Student: The target is the divalent-cation tolerance protein CutA from Myxococcia.

Target sequence: MSHRVVLCTCPPDVAEGIARQVVEGRIAACVNIVPAVQSVYRWEGKMCADAESLLIIKTTSSRVSELTERLLEIHPYDVPEVIALPIESDVGNARYLQWLTAESEG

Starting nanobody sequence: QVQLVESGGGLVQAGGSLRLSCAASGSISSSFTMGWYRQAPGKQREVVATSTGKGFTTYADSVKGRFTISRDNDKNTVDLQMNNLKPEDTADYYCRAWYYVFRSPLYDYWGQGTQVTVSS

The two are predicted to dock like this:
Amino acid sequence: MSHRVVLCTCPPDVAEGIARQVVEGRIAACVNIVPAVQSVYRWEGKMCADAESLLIIKTTSSRVSELTERLLEIHPYDVPEVIALPIESDVGNARYLQWLTAESEG
Amino acid sequence: QVQLVESGGGLVQAGGSLRLSCAASGSISSSFTMGWYRQAPGKQREVVATSTGKGFTTYADSVKGRFTISRDNDKNTVDLQMNNLKPEDTADYYCRAWYYVFRSPLYDYWGQGTQVTVSS
Repeated sequence: MSHRVVLCTCPPDVAEGIARQVVEGRIAACVNIVPAVQSVYRWEGKMCADAESLLIIKTTSSRVSELTERLLEIHPYDVPEVIALPIESDVGNARYLQWLTAESEG
Repeated sequence: QVQLVESGGGLVQAGGSLRLSCAASGSISSSFTMGWYRQAPGKQREVVATSTGKGFTTYADSVKGRFTISRDNDKNTVDLQMNNLKPEDTADYYCRAWYYVFRSPLYDYWGQGTQVTVSS
């Protein structure tokens, strides 16, 4: 079973709502909320800096498409950051990864 | 250019109900997220409920099952039905409408607030 970390940024005051929705829906096993990050980027030719929250979402590879669609449905941005990183196979805490799989099955 | 006006606040006994309404004057598209926030004396403002233009709603844990947010895009209103009120719900309640392009807040509007007092 392959596992993924999905990173998603959002305004701080909706972070808990989004996190709870995806965990309650069993599309993800766990969300860590980093309450304050500074996002620096260029948009329409201007340098921008915004305070955001970062969601670190753990799920299985099979759920990433559904998770992405759900995040797009509920996120207040028109183009939210939703990116997936692989979790390395066969390393780490096997009992935690088994729990992660079990809680990501809806 | 958009003004949000709250109404429906007041004094109510614990266990009672109130319905707050927020009307927007000016152009609010269905792409806006609208919501209700509250601030009790000496506390920070907190989100109570939100509704996206697509109808997805979120609620603070403290109000789930008791409060219901609803919106009418034709009338540019968002209402908060508050049932089984508790003294802890005593606060100023604020309406907010906001719209982000990419991740920048292009529009972010707040109402002046309406007071809700729940007596024990």

Tutor: All the structures and effects we discuss are computed predictions of the binding interface, not measurements.

Student: The first step is Arg103Gly in the nanobody's CDR3, numbering sequentially along each chain. Which binds more tightly, the variant or its parent, the starting design?

Tutor: The parent is predicted to, so it stays. Neither settles into a reliable pose on the target, so contacts cannot explain the difference.

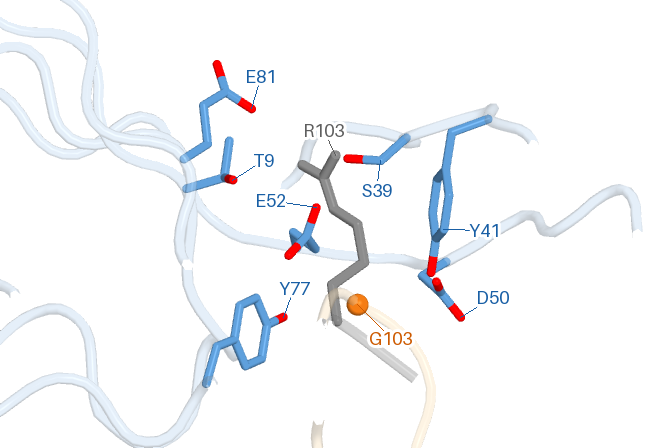
Arg103Gly near the target's Tyr41, Glu52 and Tyr77, with the old side chain gray, the new one orange and target residues blue. Dashes in these pictures mark polar contacts in a single prediction; some don't hold up in repeat predictions, and the text doesn't count them.

Student: Tyr100Val with Ser104Val, both in CDR3, would impair recognition. True?

Tutor: Not true; predicted recognition improves, and this becomes the parent. A credible pose now appears, with Val100 against the target's Tyr77 and Val104 against its Tyr41 and Trp43. Valine plausibly suits these aromatic surfaces, though neither replacement can take the credit alone.

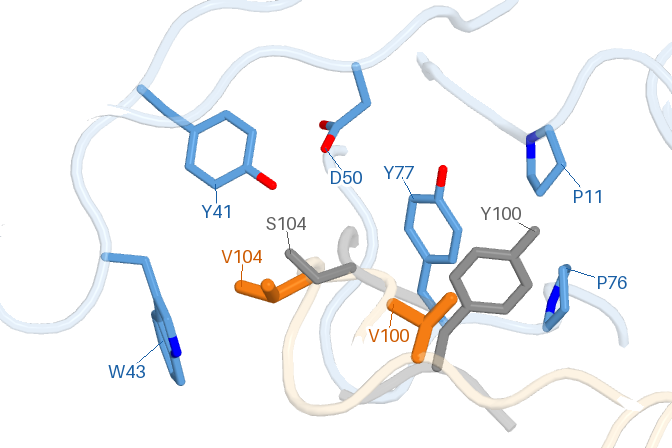
Tyr100Val and Ser104Val beside the target's Tyr41, Trp43 and Tyr77.

Student: With Thr50Lys and Phe56Tyr in CDR2, plus Arg103Trp, is binding kept, gained or lost?

Tutor: Much is likely lost, so the parent stays. In the parent, Thr50 grazes the target's Val14, and Phe56 lies on its Gly17, Ile18, Gln21 and Ile74. Arg103 rests against the target's Tyr41 and Tyr77 and forms salt bridges with Asp50 and Glu52. The variant has no dependable pose. Tryptophan cannot make those salt bridges, but any of the replacements could be responsible.

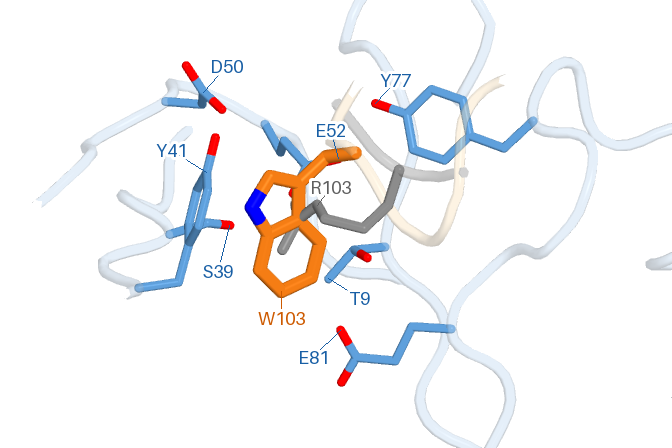
Arg103Trp near the target's Tyr41, Asp50, Glu52 and Tyr77.

Student: How do Phe102Tyr and Val104Gln, in CDR3, affect recognition?

Tutor: It suffers badly in the prediction, and both are dropped. The parent's Phe102 nestles against the target's Trp43 and Val79, while its backbone hydrogen-bonds to Asp78 and Val79. Both replacements bring polar groups to a largely hydrophobic patch, which may be why no convincing pose remains.

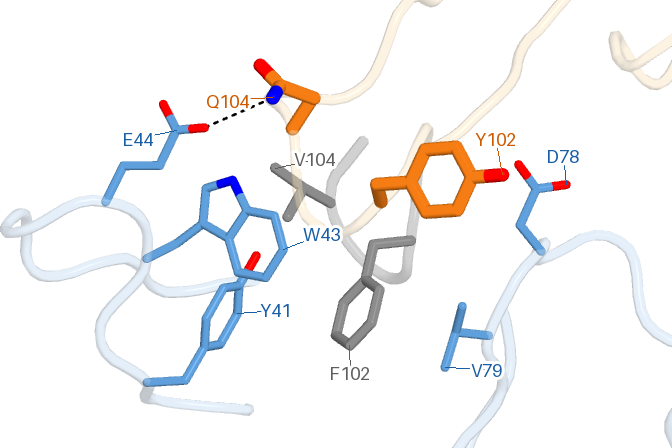
Phe102Tyr and Val104Gln near the target's Tyr41, Trp43 and Val79.

Student: Compare Arg103Lys with the parent: which binds more tightly?

Tutor: The parent, according to the model, so arginine stays. Lysine pairs with the target's Glu52 and Glu81 and makes a backbone hydrogen bond to Tyr41, but leaves Asp50 and Tyr77. In CDR2, the binder's Lys54 also loses hydrogen bonds to the backbone of the target's His75 and Tyr77. Positive charge alone seems insufficient; arginine's broad, flat tip may fit better among these rings and acids.

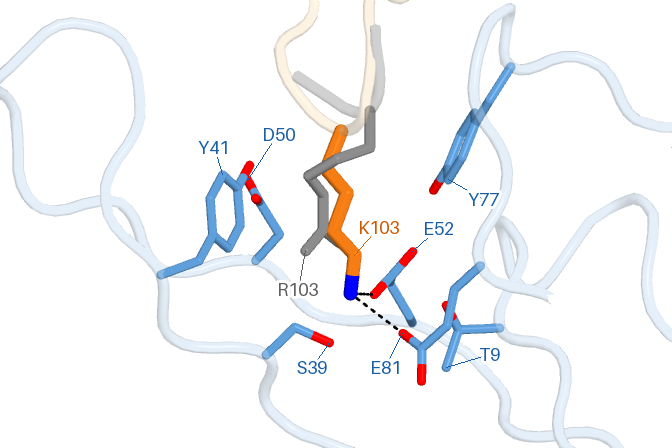
Arg103Lys among the target's Tyr41, Asp50, Glu52, Tyr77 and Glu81.

Student: Phe56Tyr, Phe102Asp and Arg103Met together would impair recognition. True?

Tutor: True, the predicted loss is large, and none is kept. No trustworthy pose survives. Aspartate brings negative charge near the target's Trp43 and Asp78, methionine cannot pair with its acids, and tyrosine adds a hydroxyl near its Ile18 and Ile74. Their shares cannot be separated.

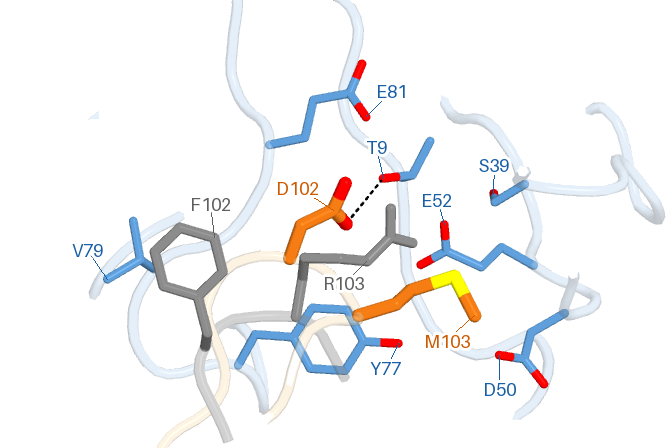
Arg103Met and Phe102Asp near the target's Glu52, Tyr77 and Val79.

Student: Should Pro105Trp, in CDR3, keep, gain or lose binding?

Tutor: It is likely to keep it, and the parent is unchanged. Proline touches the target's Asp50, whereas tryptophan reaches its Pro11. The binder's Arg103 trades the target's Asp50 for Thr9 and Glu81, and the binder's Phe102 loses its backbone-to-backbone bonds. Gains and losses appear to cancel.

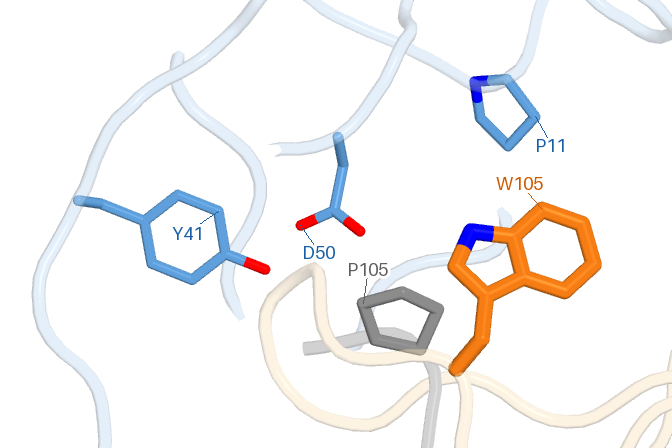
Pro105Trp beside the target's Pro11, Tyr41 and Asp50.

Student: What do Arg96His, Val100Arg and Val101Arg, all in CDR3, do to recognition?

Tutor: Predicted recognition improves, and all three enter the new parent. Where Val100 simply touched the target's Tyr77, Arg100 also hydrogen-bonds to it and to the Ala51 backbone, and contacts Pro11. Position 101 remains peripheral, with arginine brushing the target's Trp43, Glu44 and Asp78. His96 gives up a salt bridge to the target's Asp13, and the binder's Arg103 moves from Asp50 toward Thr9 and Glu81. Arg100's bonds are a plausible source of the gain, but this step does not isolate them.

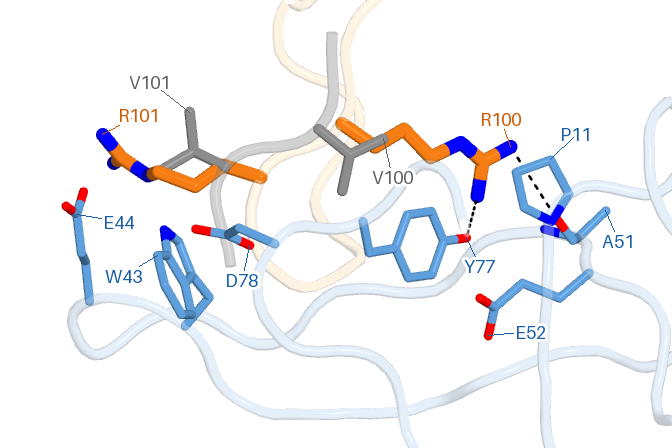
Val100Arg and Val101Arg near the target's Trp43, Ala51, Tyr77 and Asp78.

Student: Which binds more tightly, the parent or a variant with Arg100Tyr and Pro105Leu?

Tutor: The parent is expected to, and it stays. Tyr100 still lies against the target's Pro11 and Tyr77 but lacks arginine's hydrogen bonds, and Leu105 finds no lasting contact where proline met Asp50. The binder's Phe102 regains backbone bonds, while its Lys54 lets go of the target's His75.

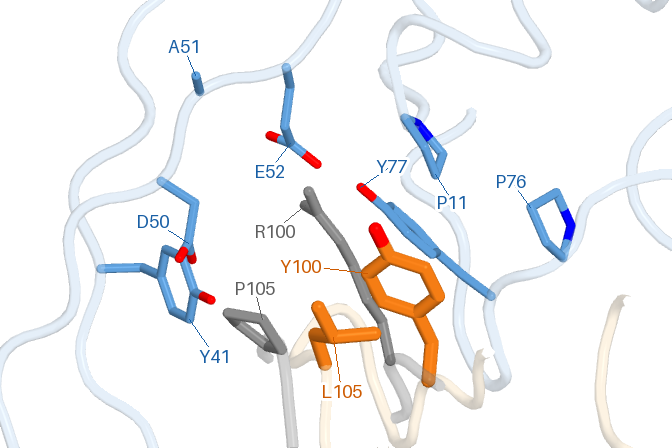
Arg100Tyr and Pro105Leu near the target's Pro11, Asp50, Ala51 and Tyr77.

Student: Thr58Leu in CDR2, with Arg100Tyr and Arg103Lys, would impair recognition. True?

Tutor: True, severely so in the model, and they are discarded. Position 58 moves from the target's Gly17 to Gln21. Tyr100 touches the target's Pro76 and Tyr77 without hydrogen bonding, and Lys103 keeps the Glu52 salt bridge but loses Thr9 and Glu81. The binder's Lys54 also loses backbone bonds, so the damage looks widely spread.

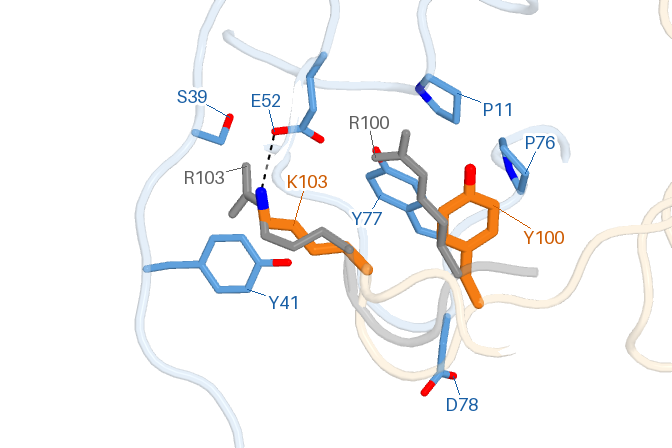
Arg103Lys and Arg100Tyr near the target's Tyr41, Glu52, Pro76 and Tyr77.

Student: Is His96Arg expected to keep, gain or lose binding?

Tutor: It is likely to gain, and it becomes the parent. Histidine only skims the target's Asp13, while the longer, reliably charged arginine restores the salt bridge. This suggests the earlier triple replacement succeeded despite His96.

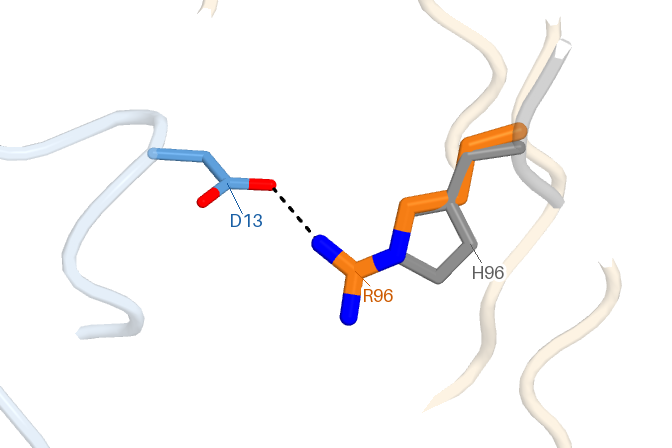
His96Arg beside the target's Asp13.

Student: How does recognition respond to Thr57Pro, in CDR2, with Arg100Tyr?

Tutor: It is predicted to suffer, so the parent stands. Thr57 has no stable partner, and proline only grazes the target's Gln21. Tyr100 lies on the target's Pro11, Pro76 and Tyr77 but forfeits the bonds to Ala51 and Tyr77. The binder's Thr52 gains contacts with the target's Glu73 and Ile74, while its Lys54 loses those with His75 and Tyr77.

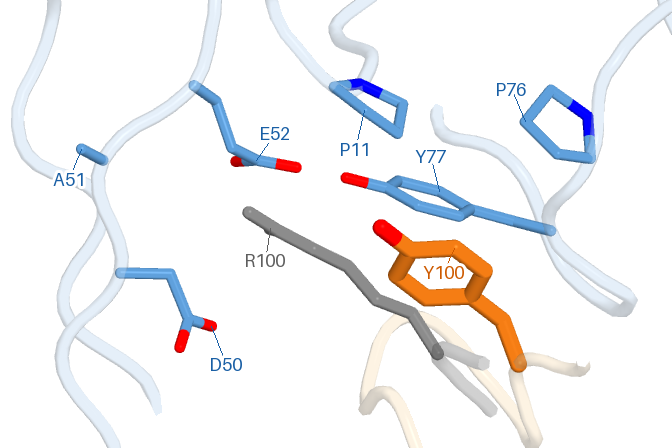
Arg100Tyr among the target's Pro11, Ala51, Pro76 and Tyr77.

Student: Compare Arg100Tyr alone with the parent: which binds more tightly?

Tutor: The parent, by a wide predicted margin, so Arg100 remains. Tyrosine contacts the target's Pro11 and Tyr77, but again the hydrogen bonds vanish, and the binder's Lys54 detaches from the target's Leu72 and His75. With the replacement isolated, I infer that arginine's reach and hydrogen-bond donors help seat both binder loops.

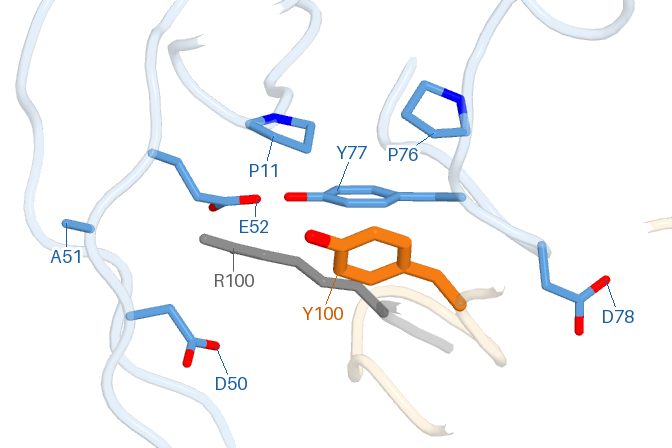
Arg100Tyr near the target's Pro11, Ala51, Tyr77 and Asp78.

Student: Lys54Leu, Phe56Tyr and Phe102Leu together would impair recognition. True?

Tutor: True; modelled recognition falls sharply, and none is carried forward. The parent's Lys54 hydrogen-bonds to the backbone of the target's Leu72, His75 and Tyr77, at the end of a helix and in the following loop. Leucine's side chain cannot do that. Both interface phenylalanines change too, so the loss of a reliable pose has no single proven cause.

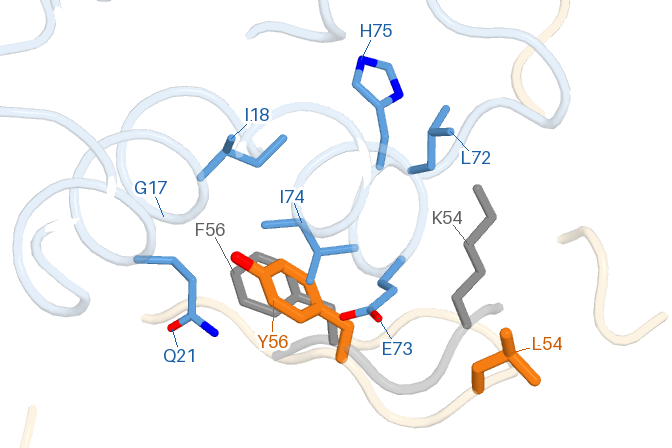
Lys54Leu and Phe56Tyr, overlaid on the parent's pose, near the target's Ile18, Leu72, Ile74 and His75.

Student: On the present parent, does Arg103Lys keep, gain or lose binding?

Tutor: It is likely to lose binding, so it is dropped. Lysine preserves the hydrogen bond to the target's Thr9, the salt bridges to Glu52 and Glu81 and the contact with Tyr41, but no longer touches Tyr77. That contact also went missing in the earlier lone lysine replacement, suggesting that arginine's shape matters alongside its charge.

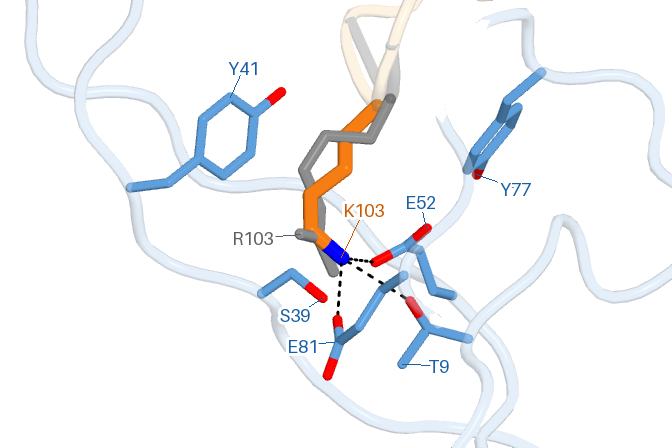
Arg103Lys among the target's Thr9, Tyr41, Glu52, Tyr77 and Glu81.

Student: What is the effect of Thr58Leu with Arg100Tyr on recognition?

Tutor: A large predicted decline, leaving the parent in place. Leucine touches the target's Gly17 as threonine does. Tyr100 gains a backbone bond to the target's Asp78 but lacks arginine's bonds to Ala51 and Tyr77, and the binder's Lys54 slips again. Arg100Tyr alone does similar harm, so leucine need not be to blame.

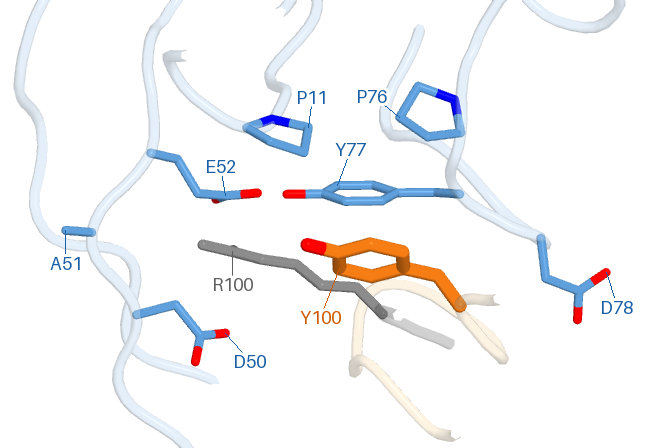
Arg100Tyr near the target's Ala51, Tyr77 and Asp78.

Student: Which binds more tightly, Thr58Phe or the parent?

Tutor: Neither; the predictions look equivalent, and threonine stays. Phe58 spreads beyond the target's Gly17 onto Val14 and Ile18, but the binder's Phe56 leaves Gly17, Ile18 and Gln21 and picks up Glu73. The rings seem to compete for the same helix surface.

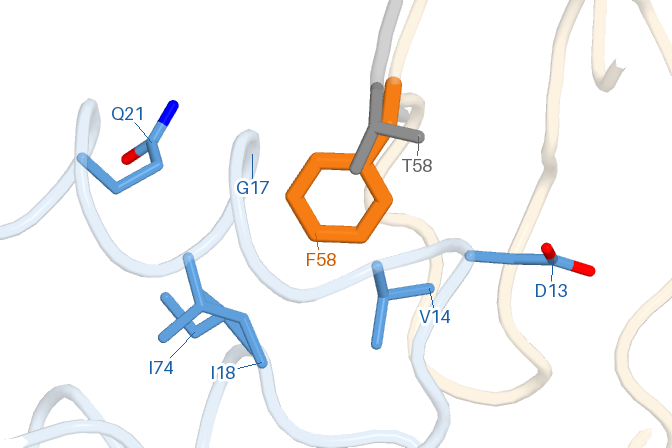
Thr58Phe beside the target's Val14, Gly17 and Ile18.

Student: Phe56Asn with Val104Ala would impair recognition. True?

Tutor: True, the predicted impairment is large, and the parent is retained. No believable pose emerges. Asparagine is small and polar for the patch around the target's Ile18 and Ile74, and alanine offers Tyr41 and Trp43 less surface than valine. Either or both may matter.

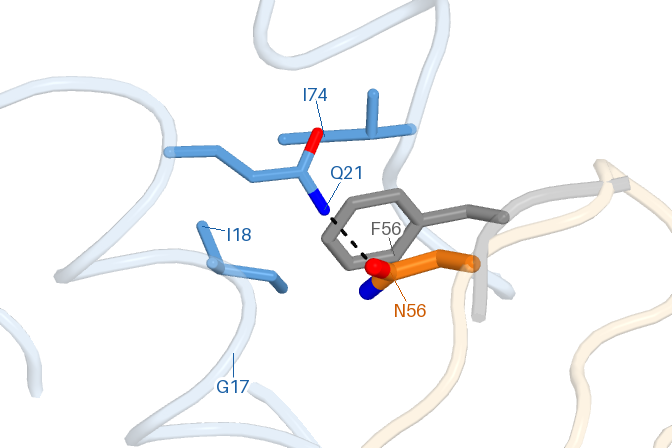
Phe56Asn near the target's Gly17, Ile18, Gln21 and Ile74.

Student: Should Thr52Ser, in CDR2, keep, gain or lose binding?

Tutor: It is likely to keep it, and the parent stays. Threonine only brushes the target's Val14, Ile74 and Pro76, and serine has no consistent contact, so that methyl group seems to add little. The binder's Lys54 loses its packing on the target's His75 and its bond to Tyr77 without evident cost.

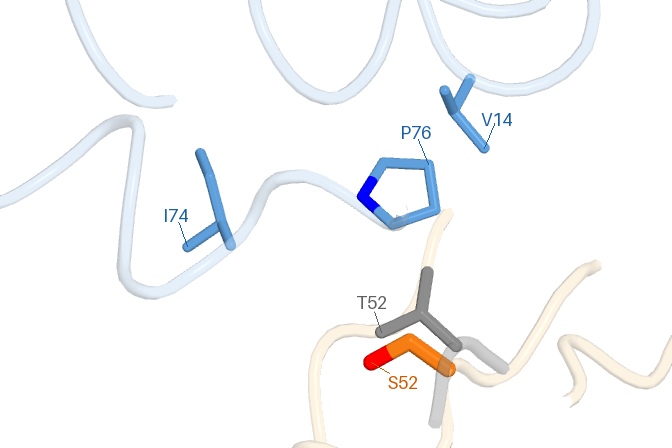
Thr52Ser near the target's Val14, Ile74 and Pro76.

Student: Which design comes out best overall?

Tutor: The parent formed by His96Arg, which differs from the start by Tyr100Arg, Val101Arg and Ser104Val. It is predicted to bind far better than the start, with moderate confidence in its interface.

Final sequence: QVQLVESGGGLVQAGGSLRLSCAASGSISSSFTMGWYRQAPGKQREVVATSTGKGFTTYADSVKGRFTISRDNDKNTVDLQMNNLKPEDTADYYCRAWYRRFRVPLYDYWGQGTQVTVSS

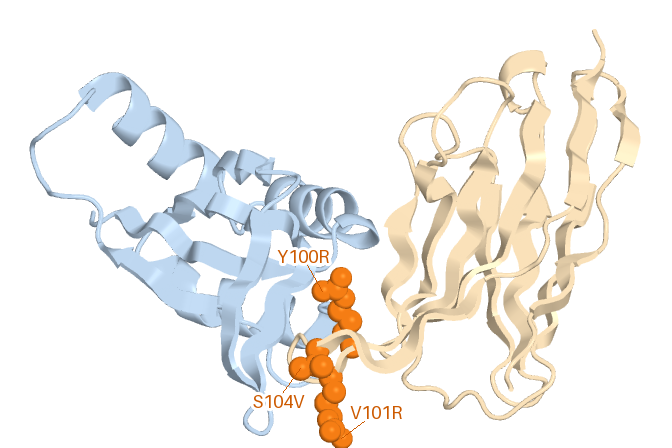
The whole final complex, with the target pale blue, the binder pale orange and side chains that differ from the start as orange spheres.

Student: So what does this target want from a binder?

Tutor: The predictions favor arginine at three CDR3 positions. Arg96 pairs with the target's Asp13, Arg100 bonds to its Ala51 backbone and Tyr77, and Arg103 reaches its Thr9, Glu52 and Glu81 while lying against Tyr41 and Tyr77. Single replacements support each choice, whereas Arg101's contribution remains unknown.

They also favor hydrophobic side chains at the binder's Phe56, over the target's Ile18 and Ile74, and at Phe102 and Val104, around its Trp43, with Lys54 donating hydrogen bonds to the target's backbone. That evidence is less direct, since those positions change only in combinations. The binder's Trp98 adds packing on the target's Pro11 and Pro76, while framework Tyr37 and Asp61 meet its Asp13 and Arg20, though none of these is varied.

Binder positions 52, 58 and 105 tolerate some change without predicted gain. The predictions argue against histidine at 96, tyrosine at 100 and lysine at 103, and, more tentatively, against making the hydrophobic contacts smaller or more polar.